The target is butyrate--acetoacetate CoA-transferase subunit A from Bacillota.

Target sequence: MSKVVTAKEAVSHIKDGDVLLIGGFLQGGIPDVLVGAVLETDAKNLTIVSNDTGTAETNIIKLQQAGKVSKVMATYIGANPETGRMMIEDPTSVQLFPQGTLAEKIRAGGAGIAAFLTPTGVGTIVEEGKQKMELNGREYLLETALRGNVALVHASVADEFGNCFMRGSTKNFNAIMPAACDYVAVEAEKIVPVGELDPELVTVPGIFVDAVVKVGE

Starting minibinder sequence: GRVLANLLVRIAREALPGKGVSEEEFEALRAALEEAVDAGDLARARQIMRDFLGEEFDPSVEFMVSVAINLYQVAGDDDETQRELFRHYLRNS

Computed backbone of the complex, before any changes:
């Protein structure tokens, strides 16, 4: 059965309090049609997990302006003044991560791995409140896996079963977030019939995908 | 850009204890960083830190530099807000 739906249908599963993993990187692969569609829902008290919160021209800022977002977990927020306002008003509403740490937390969540040790963040504010361990003469932080309720990701090509190809910079967080979430919506630049996407190019298997949305040409 | 430049030099000092870097070298670093920040070229400020620190620019230092830049962008041109955010998020490690 085809998984191709409207953006409205794709985001209709988002509920109050959900943790949304939003793919992309500031300069590419942002699932901005799907994020914009969240604005039309009644959902609030959302947690956003993403590499960044985009810019004033992308749609995460609109969710924040509409009062739908209560927490941000990201690696970069400097291009989005609304996230900056949230941080100033309530510092606990915005948590910053080393990029590799956030990516690995998500990957661990998708793999069923409870936690991992990394030397990144030892001696910084990242270690606050975390268990520190010494192995072979080196200090590590114990980082826990991160999962979400809904992933919103961008693909270069998808088929109607949700198999996705993600080209170049589109891969980044878009590729790891689907496995870490209970529900996965993909916006695709191009949708092809089942069988026309070369299996060797599949970045995210369709078994992880619940909805596919065609974005503008 | 003096407040951010001063913070970035402090991060560099803490990354290089006992490495024989002179005060003149740190002042040259501060001046180069301030110039890049005043020009709005935060990517260049990051590159100056990477070039200066070499192998000492590890993922933890990179994170501290990234946080400093994020907080600078959040505070805008307000030096007092910059100092408050830096104090809150970039406490002595």
């Amino acid at each position: 059965m085809s998984k191709v739906v409207t953006a409205k249908e794709a985001v209709s599963h988002i509920k109050d309090g959900d943790v949304l993993l939003i793919g992309g990187f500031l300069q590419g692969g942002i699932p901005d049609v799907l994020v914009g569609a969240v604005l039309e829902t009644d959902a609030k008290n959302l947690t956003i997990v993403s590499n960044d919160t985009g810019t004033a021209e992308t749609n995460i800022i609109k969710l924040q302006q509409a009062g739908k977002v209560s927490k941000v977990m990201a690696t970069y927020i400097g291009a989005n003044p609304e996230t900056g306002r949230m941080m100033i008003e309530d510092p606990t509403s915005v948590q910053l991560f080393p990029q590799g740490t956030l990516a690995e937390k998500i990957r661990a969540g998708g793999a069923g791995i409870a936690a991992f040790l990394t030397p990144t963040g030892v001696g910084t504010i990242v270690e606050e409140g975390k268990q520190k361990m010494e192995l072979n003469g080196r200090e590590y932080l114990l980082e826990t896996a991160l999962r979400g309720n809904v992933a919103l990701v961008h693909a270069s090509v998808a088929d109607e079963f949700g198999n996705c190809f993600m080209r170049g910079s589109t891969k980044n967080f878009n590729a790891i977030m689907p496995a870490a979430c209970d529900y996965v919506a993909v916006e695709a630049e191009k949708i092809v019939p089942v069988g026309e996407l070369d299996p060797e190019l599949v970045t995210v298997p369709g078994i992880f995908v619940d909805a596919v949305v065609k974005v503008g040409e | 850009g003096r407040v951010l430049a001063n913070l970035l030099v402090r991060i560099a000092r803490e990354a290089l204890p006992g490495k024989g870097v002179s005060e003149e070298e740190f002042e040259a670093l501060r001046a180069a960083l301030e110039e890049a920040v005043d020009a709005g070229d935060l990517a260049r400020a990051r590159q100056i830190m990477r070039d200066f620190l070499g192998e000492e620019f590890d993922p933890s230092v990179e994170f501290m530099v990234s946080v400093a830049i994020n907080l600078y962008q959040v505070a805008g041109d307000d030096d007092e807000t910059q100092r408050e955010l830096f104090r809150h998020y970039l406490r002595n490690s």

Every structure and every effect on binding described here is computed, not measured.

Can you predict the consequence of the binder replacement N70Q for target engagement? Stronger engagement is predicted, and this variant becomes the baseline, the best design so far. Asn70, in helix 4, hydrogen bonds to the target's backbone at Ile77 and Gly78. Gln70 bonds at Thr75 and Ile77 and stays against Tyr76. Its extra methylene may place the amide better along this target loop, although other contacts shift too, including a new bond from binder Tyr89 to the backbone of target Val94.

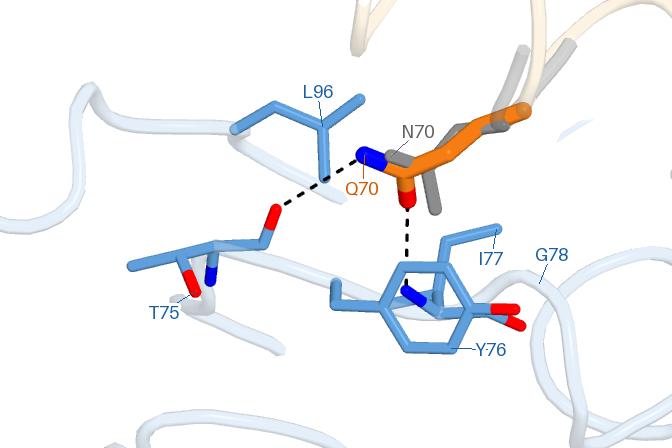
N70Q, with the old side chain in gray, the new one in orange and target residues, including Thr75, Tyr76, Ile77 and Gly78, in blue. Dashes in these pictures mark polar contacts in a single prediction; the text goes by what most predictions agree on, which may be fewer bonds.

Would ordering V74A give you a better binder than the baseline? No, it is expected to be worse, so valine stays. Val74 in helix 4 rests against Gly84, Met87 and Ile88 on a target helix, whereas alanine reaches only Gly84. Trimming the side chain probably leaves this hydrophobic patch less well covered.

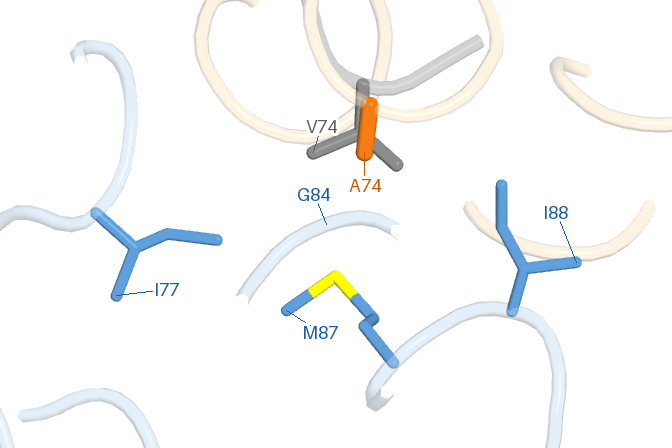
V74A beside target Gly84, Met87 and Ile88.

Up, down or flat: how does R91L affect binding? Predicted binding goes down, and the baseline stands. Arg91, in the binder's terminal loop, forms salt bridges with target Glu127 and Glu128 and a hydrogen bond to the Thr124 backbone. Leucine makes no lasting contact, so the likely problem is giving up these interactions with nothing in return.

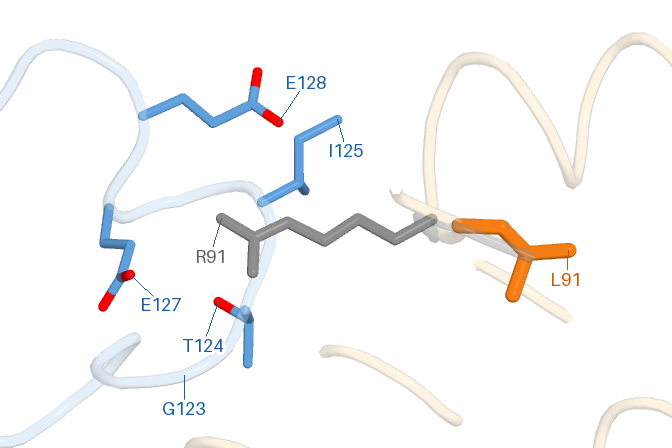
R91L near target Thr124, Glu127 and Glu128.

Does Y89R confer improved recognition of the target? No, modelled recognition worsens greatly, and tyrosine is kept. Tyr89 in helix 5 lies against target Met87 and Pro91 and hydrogen bonds to the backbone at Pro91 and Val94. Arginine preserves those bonds but trades packing against Pro91 for Val94, and binder Val67 loses target Leu96. This suggests that hydrogen bonds cannot make up for swapping a flat ring for a flexible, charged chain on a largely nonpolar surface.

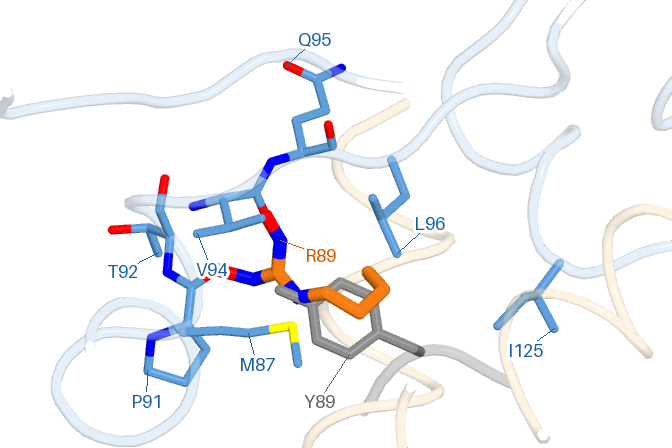
Y89R among target Met87, Pro91, Val94 and Leu96.

What consequence do you predict for target engagement from L85F? Weaker engagement is expected, so the replacement is dropped. Leu85 in helix 5 touches target Met87, and phenylalanine adds Ile88 and Pro91. However, binder Val74 loses Met87 and binder Thr81 loses Ile88. The larger ring may gain its contacts by displacing neighbours that already fit well.

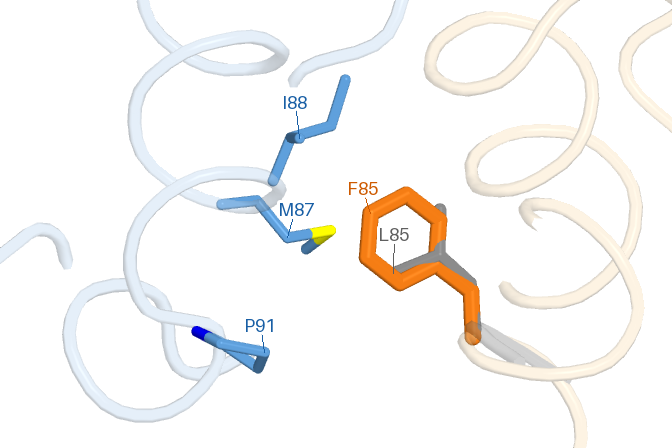
L85F with target Met87, Ile88 and Pro91.

Would ordering P59Y get you a better binder than you have now? No, a far worse one is predicted, and proline remains. Pro59 in helix 4 sits against target Thr120, which tyrosine only grazes, and binder Val74 again loses target Met87. Proline's compact, rigid ring may help seat this part of the helix, though the contact changes alone hardly explain so large a drop.

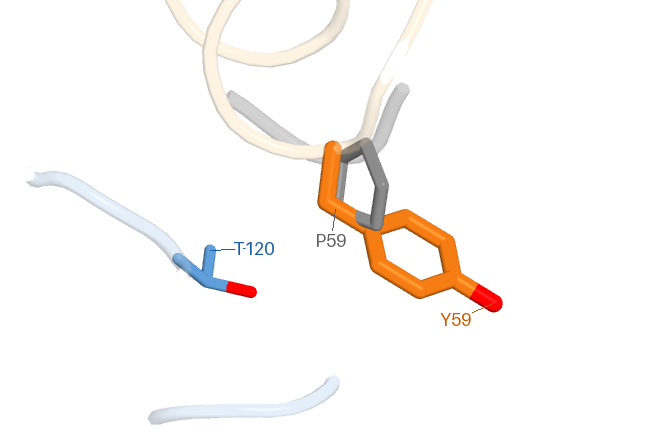
P59Y next to target Thr120.

Does binding go up, down or flat when L7Q, E84R and R91P are combined? It goes up in the prediction, and all three enter the baseline. Position 7 in helix 1 has no stable contact with the target before or after. In helix 5, Arg84 hydrogen bonds to the backbone of target Ile88, where Glu84 has no partner. The binder's new Pro91 gives up arginine's salt bridges and hydrogen bond but settles against target Ile125, which binder Phe63 now also reaches. The new contacts may outweigh the lost ones, but this step cannot assign credit to any single replacement.

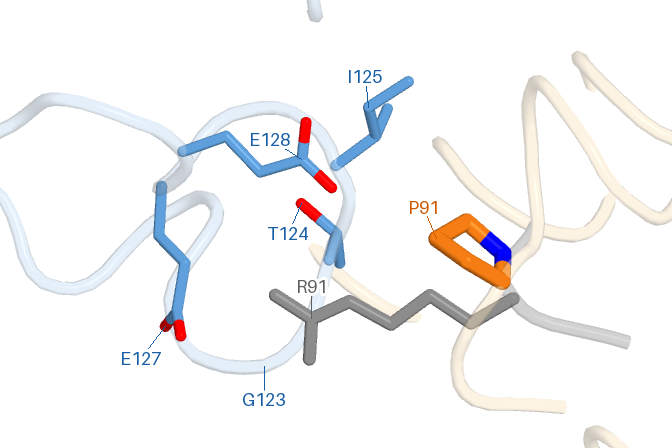
R91P near target Thr124, Ile125, Glu127 and Glu128.

Is recognition of the target improved by Y89F? No, predicted recognition is about the same, and the baseline keeps tyrosine. Without the hydroxyl, the bonds to the target backbone at Pro91 and Val94 disappear. Contact with Leu96 goes too, but the ring still lies against target Met87 and Pro91. Taken with the arginine result, this points to the aromatic ring as the part that matters.

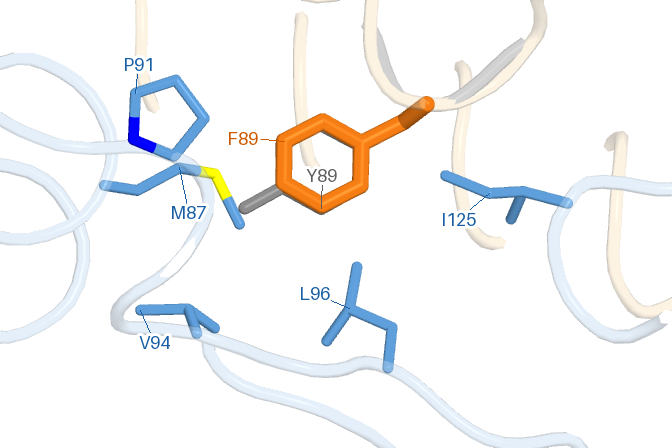
Y89F among target Met87, Pro91, Val94 and Leu96.

How do you expect Y89T to change target engagement? Computed engagement is much weaker, so the baseline holds. Of tyrosine's target partners, threonine retains only Met87, and binder Phe63 also loses target Thr124 and Ile125. A short, branched side chain seems unable to fill the ring's space, and the effect appears to spread across the interface.

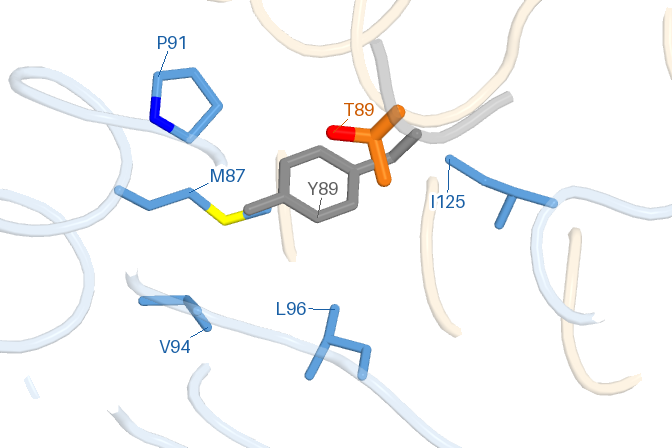
Y89T with target Met87, Pro91, Val94 and Leu96.

Would ordering a variant with F63M, V74M and H88W give you a better binder? No, it is predicted to be far worse, and none is kept. In the baseline, Phe63 nestles among target Leu96, Phe97, Pro98, Thr124, Ile125 and Val126, Val74 covers Gly84, Met87 and Ile88, and His88 meets target Pro91. The variant cannot be placed reliably on the target, so its contacts are unknown and no single replacement can be blamed.

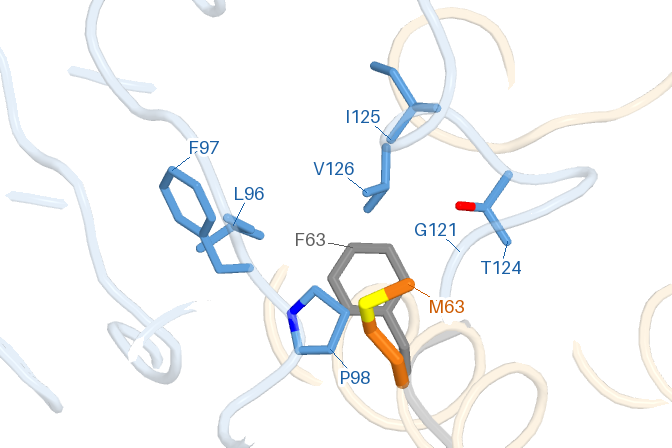
F63M, with the variant laid onto the baseline's pose, among target Leu96, Phe97, Pro98, Thr124, Ile125 and Val126.

Up, down or flat: what does R84V do to binding? Modelled binding goes down, so arginine stays. Valine's side chain cannot replace Arg84's hydrogen bond to the backbone of target Ile88, and it finds no other steady partner. Tested alone here, the position seems to benefit from a long hydrogen bond donor, though valine's poorer fit to helices could also contribute.

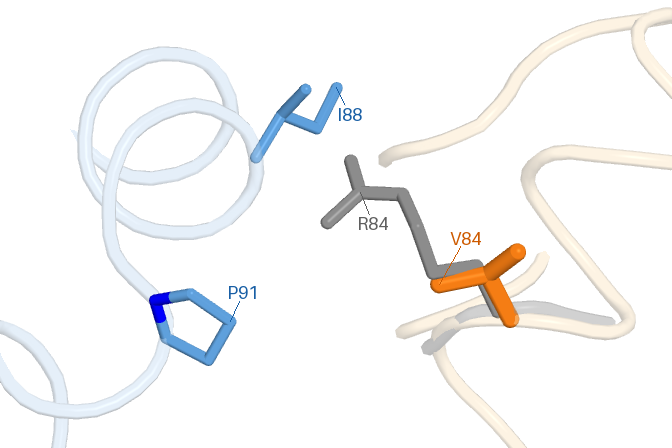
R84V beside target Ile88 and Pro91.

Do S60N, L85R and Y89K together confer improved recognition? No, predicted recognition worsens sharply, and the set is discarded. Ser60 in helix 4 bonds to the backbone of target Gly121, and asparagine adds a bond at Val122 along with nearby packing. Arg85 keeps target Ile88 but loses Met87, while Lys89 holds none of tyrosine's contacts. Losing the ring is a plausible cause given the earlier steps, but the effects are not separated here.

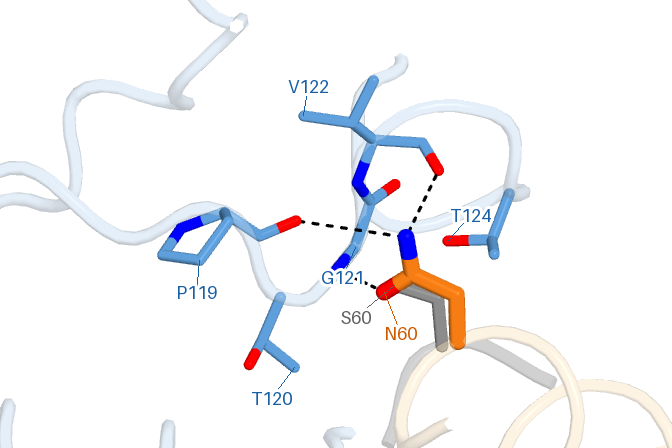
S60N near target Thr120, Gly121, Val122 and Thr124.

What is your prediction for target engagement with F63V? Much weaker engagement is expected, and phenylalanine is retained. From helix 4, Phe63 spans the target segments Leu96 to Pro98 and Thr124 to Val126. Valine reaches only Pro98, and binder Val67 and Tyr89 both lose target Leu96. Being hydrophobic is apparently not enough, as this site seems to need a side chain large enough to bridge both segments.

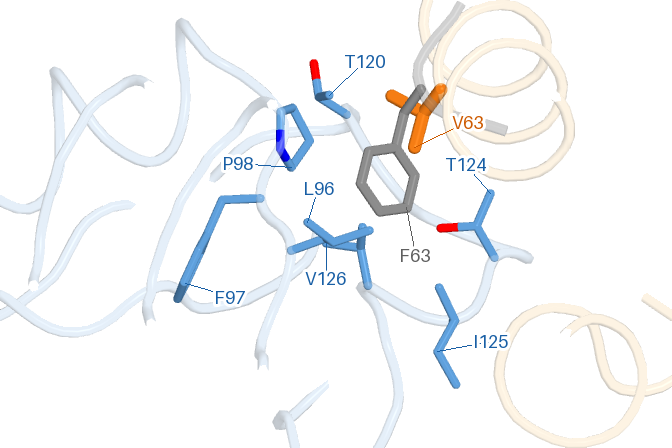
F63V among target Leu96, Phe97, Pro98, Thr124, Ile125 and Val126.

Would you get a better binder by ordering V3A, S60N and N92R together? No, a roughly equivalent one is predicted, so the baseline is unchanged. Position 3 in helix 1 has no regular target partner either way. Asn60 again adds a bond to the backbone of target Val122, while Arg92 in the terminal loop loses Asn92's bond to the backbone of target Gly123. The gain and loss may cancel, or each may matter little.

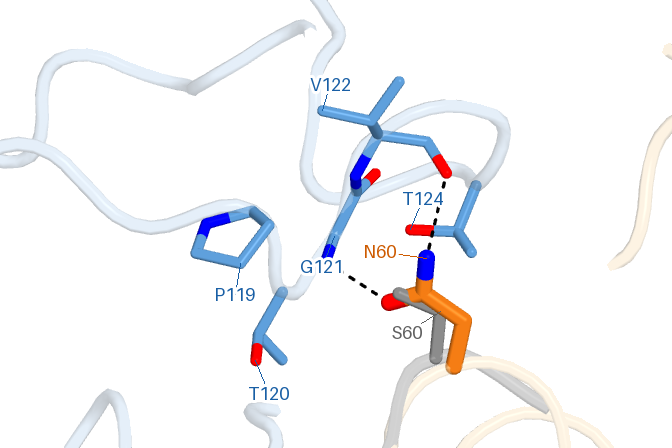
S60N with target Thr120, Gly121, Val122 and Thr124.

Is binding up, down or flat with Q7A, E56Q and T81I? It is essentially flat in the prediction, and none is carried forward. Binder position 7 and loop position 56 make no persistent target contact before or after. In helix 5, Ile81 leans on target Ile88 just as Thr81 does, so the nearly unchanged interface fits the outcome.

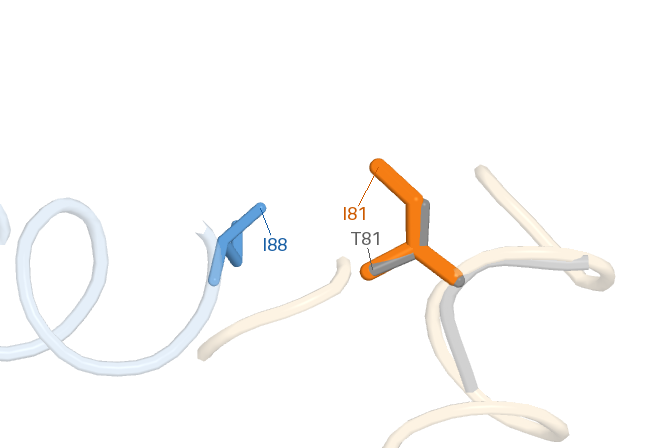
T81I next to target Ile88.

Does L71I improve recognition of the target? Yes, computed recognition improves, and the replacement joins the baseline. Leu71 in helix 4 rests on target Met87, which isoleucine only brushes, while binder Leu85 gains contact with target Pro91. The different branching may let neighbouring side chains settle better, but the contacts do not clearly explain the gain.

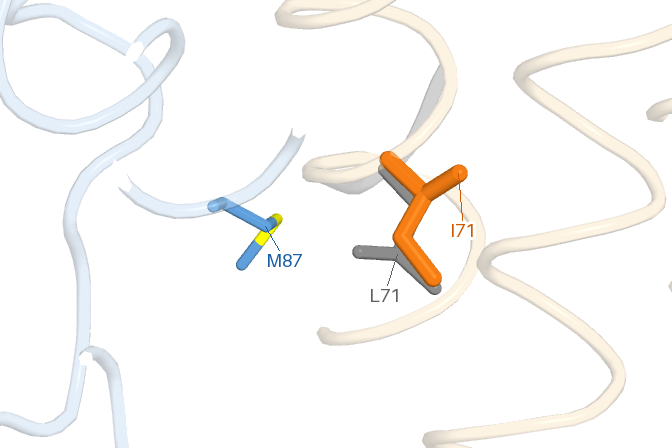
L71I beside target Met87.

This last baseline, carrying L7Q, N70Q, L71I, E84R and R91P, is the best design of the series and is predicted to bind far better than the start, with a confidently modelled interface.

Final sequence: GRVLANQLVRIAREALPGKGVSEEEFEALRAALEEAVDAGDLARARQIMRDFLGEEFDPSVEFMVSVAIQIYQVAGDDDETQRRLFRHYLPNS

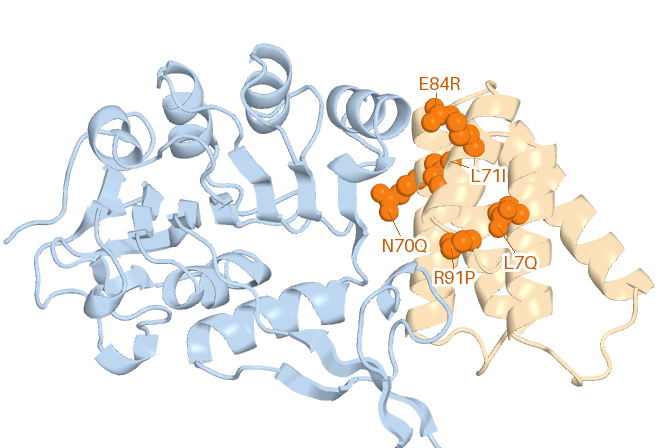
The whole final complex, with the target in pale blue, the binder in pale orange and side chains that differ from the start as orange spheres.

Against this target, the predictions favor an interface built on binder helices 4 and 5 around two aromatic anchors. Phe63 bridges the target's Leu96 to Pro98 and Thr124 to Val126 segments, and tyrosine or phenylalanine at 89 covers target Met87 and Pro91. Around them, modest nonpolar side chains are preferred on the binder: Pro59, Ile71, Val74 and Leu85. Long polar side chains that reach the target's backbone, Gln70 and Arg84, are also favored. At binder position 91, arginine's salt bridges fare better than a leucine with no partner, yet the best design does without them, using a proline tested only alongside other replacements.

The predictions argue against shrinking Phe63 or Val74, putting a short or charged residue at 89, and placing bulky rings at 59 or 85. Extra contacts at one position are no assurance of better predicted binding, especially when its neighbours lose theirs.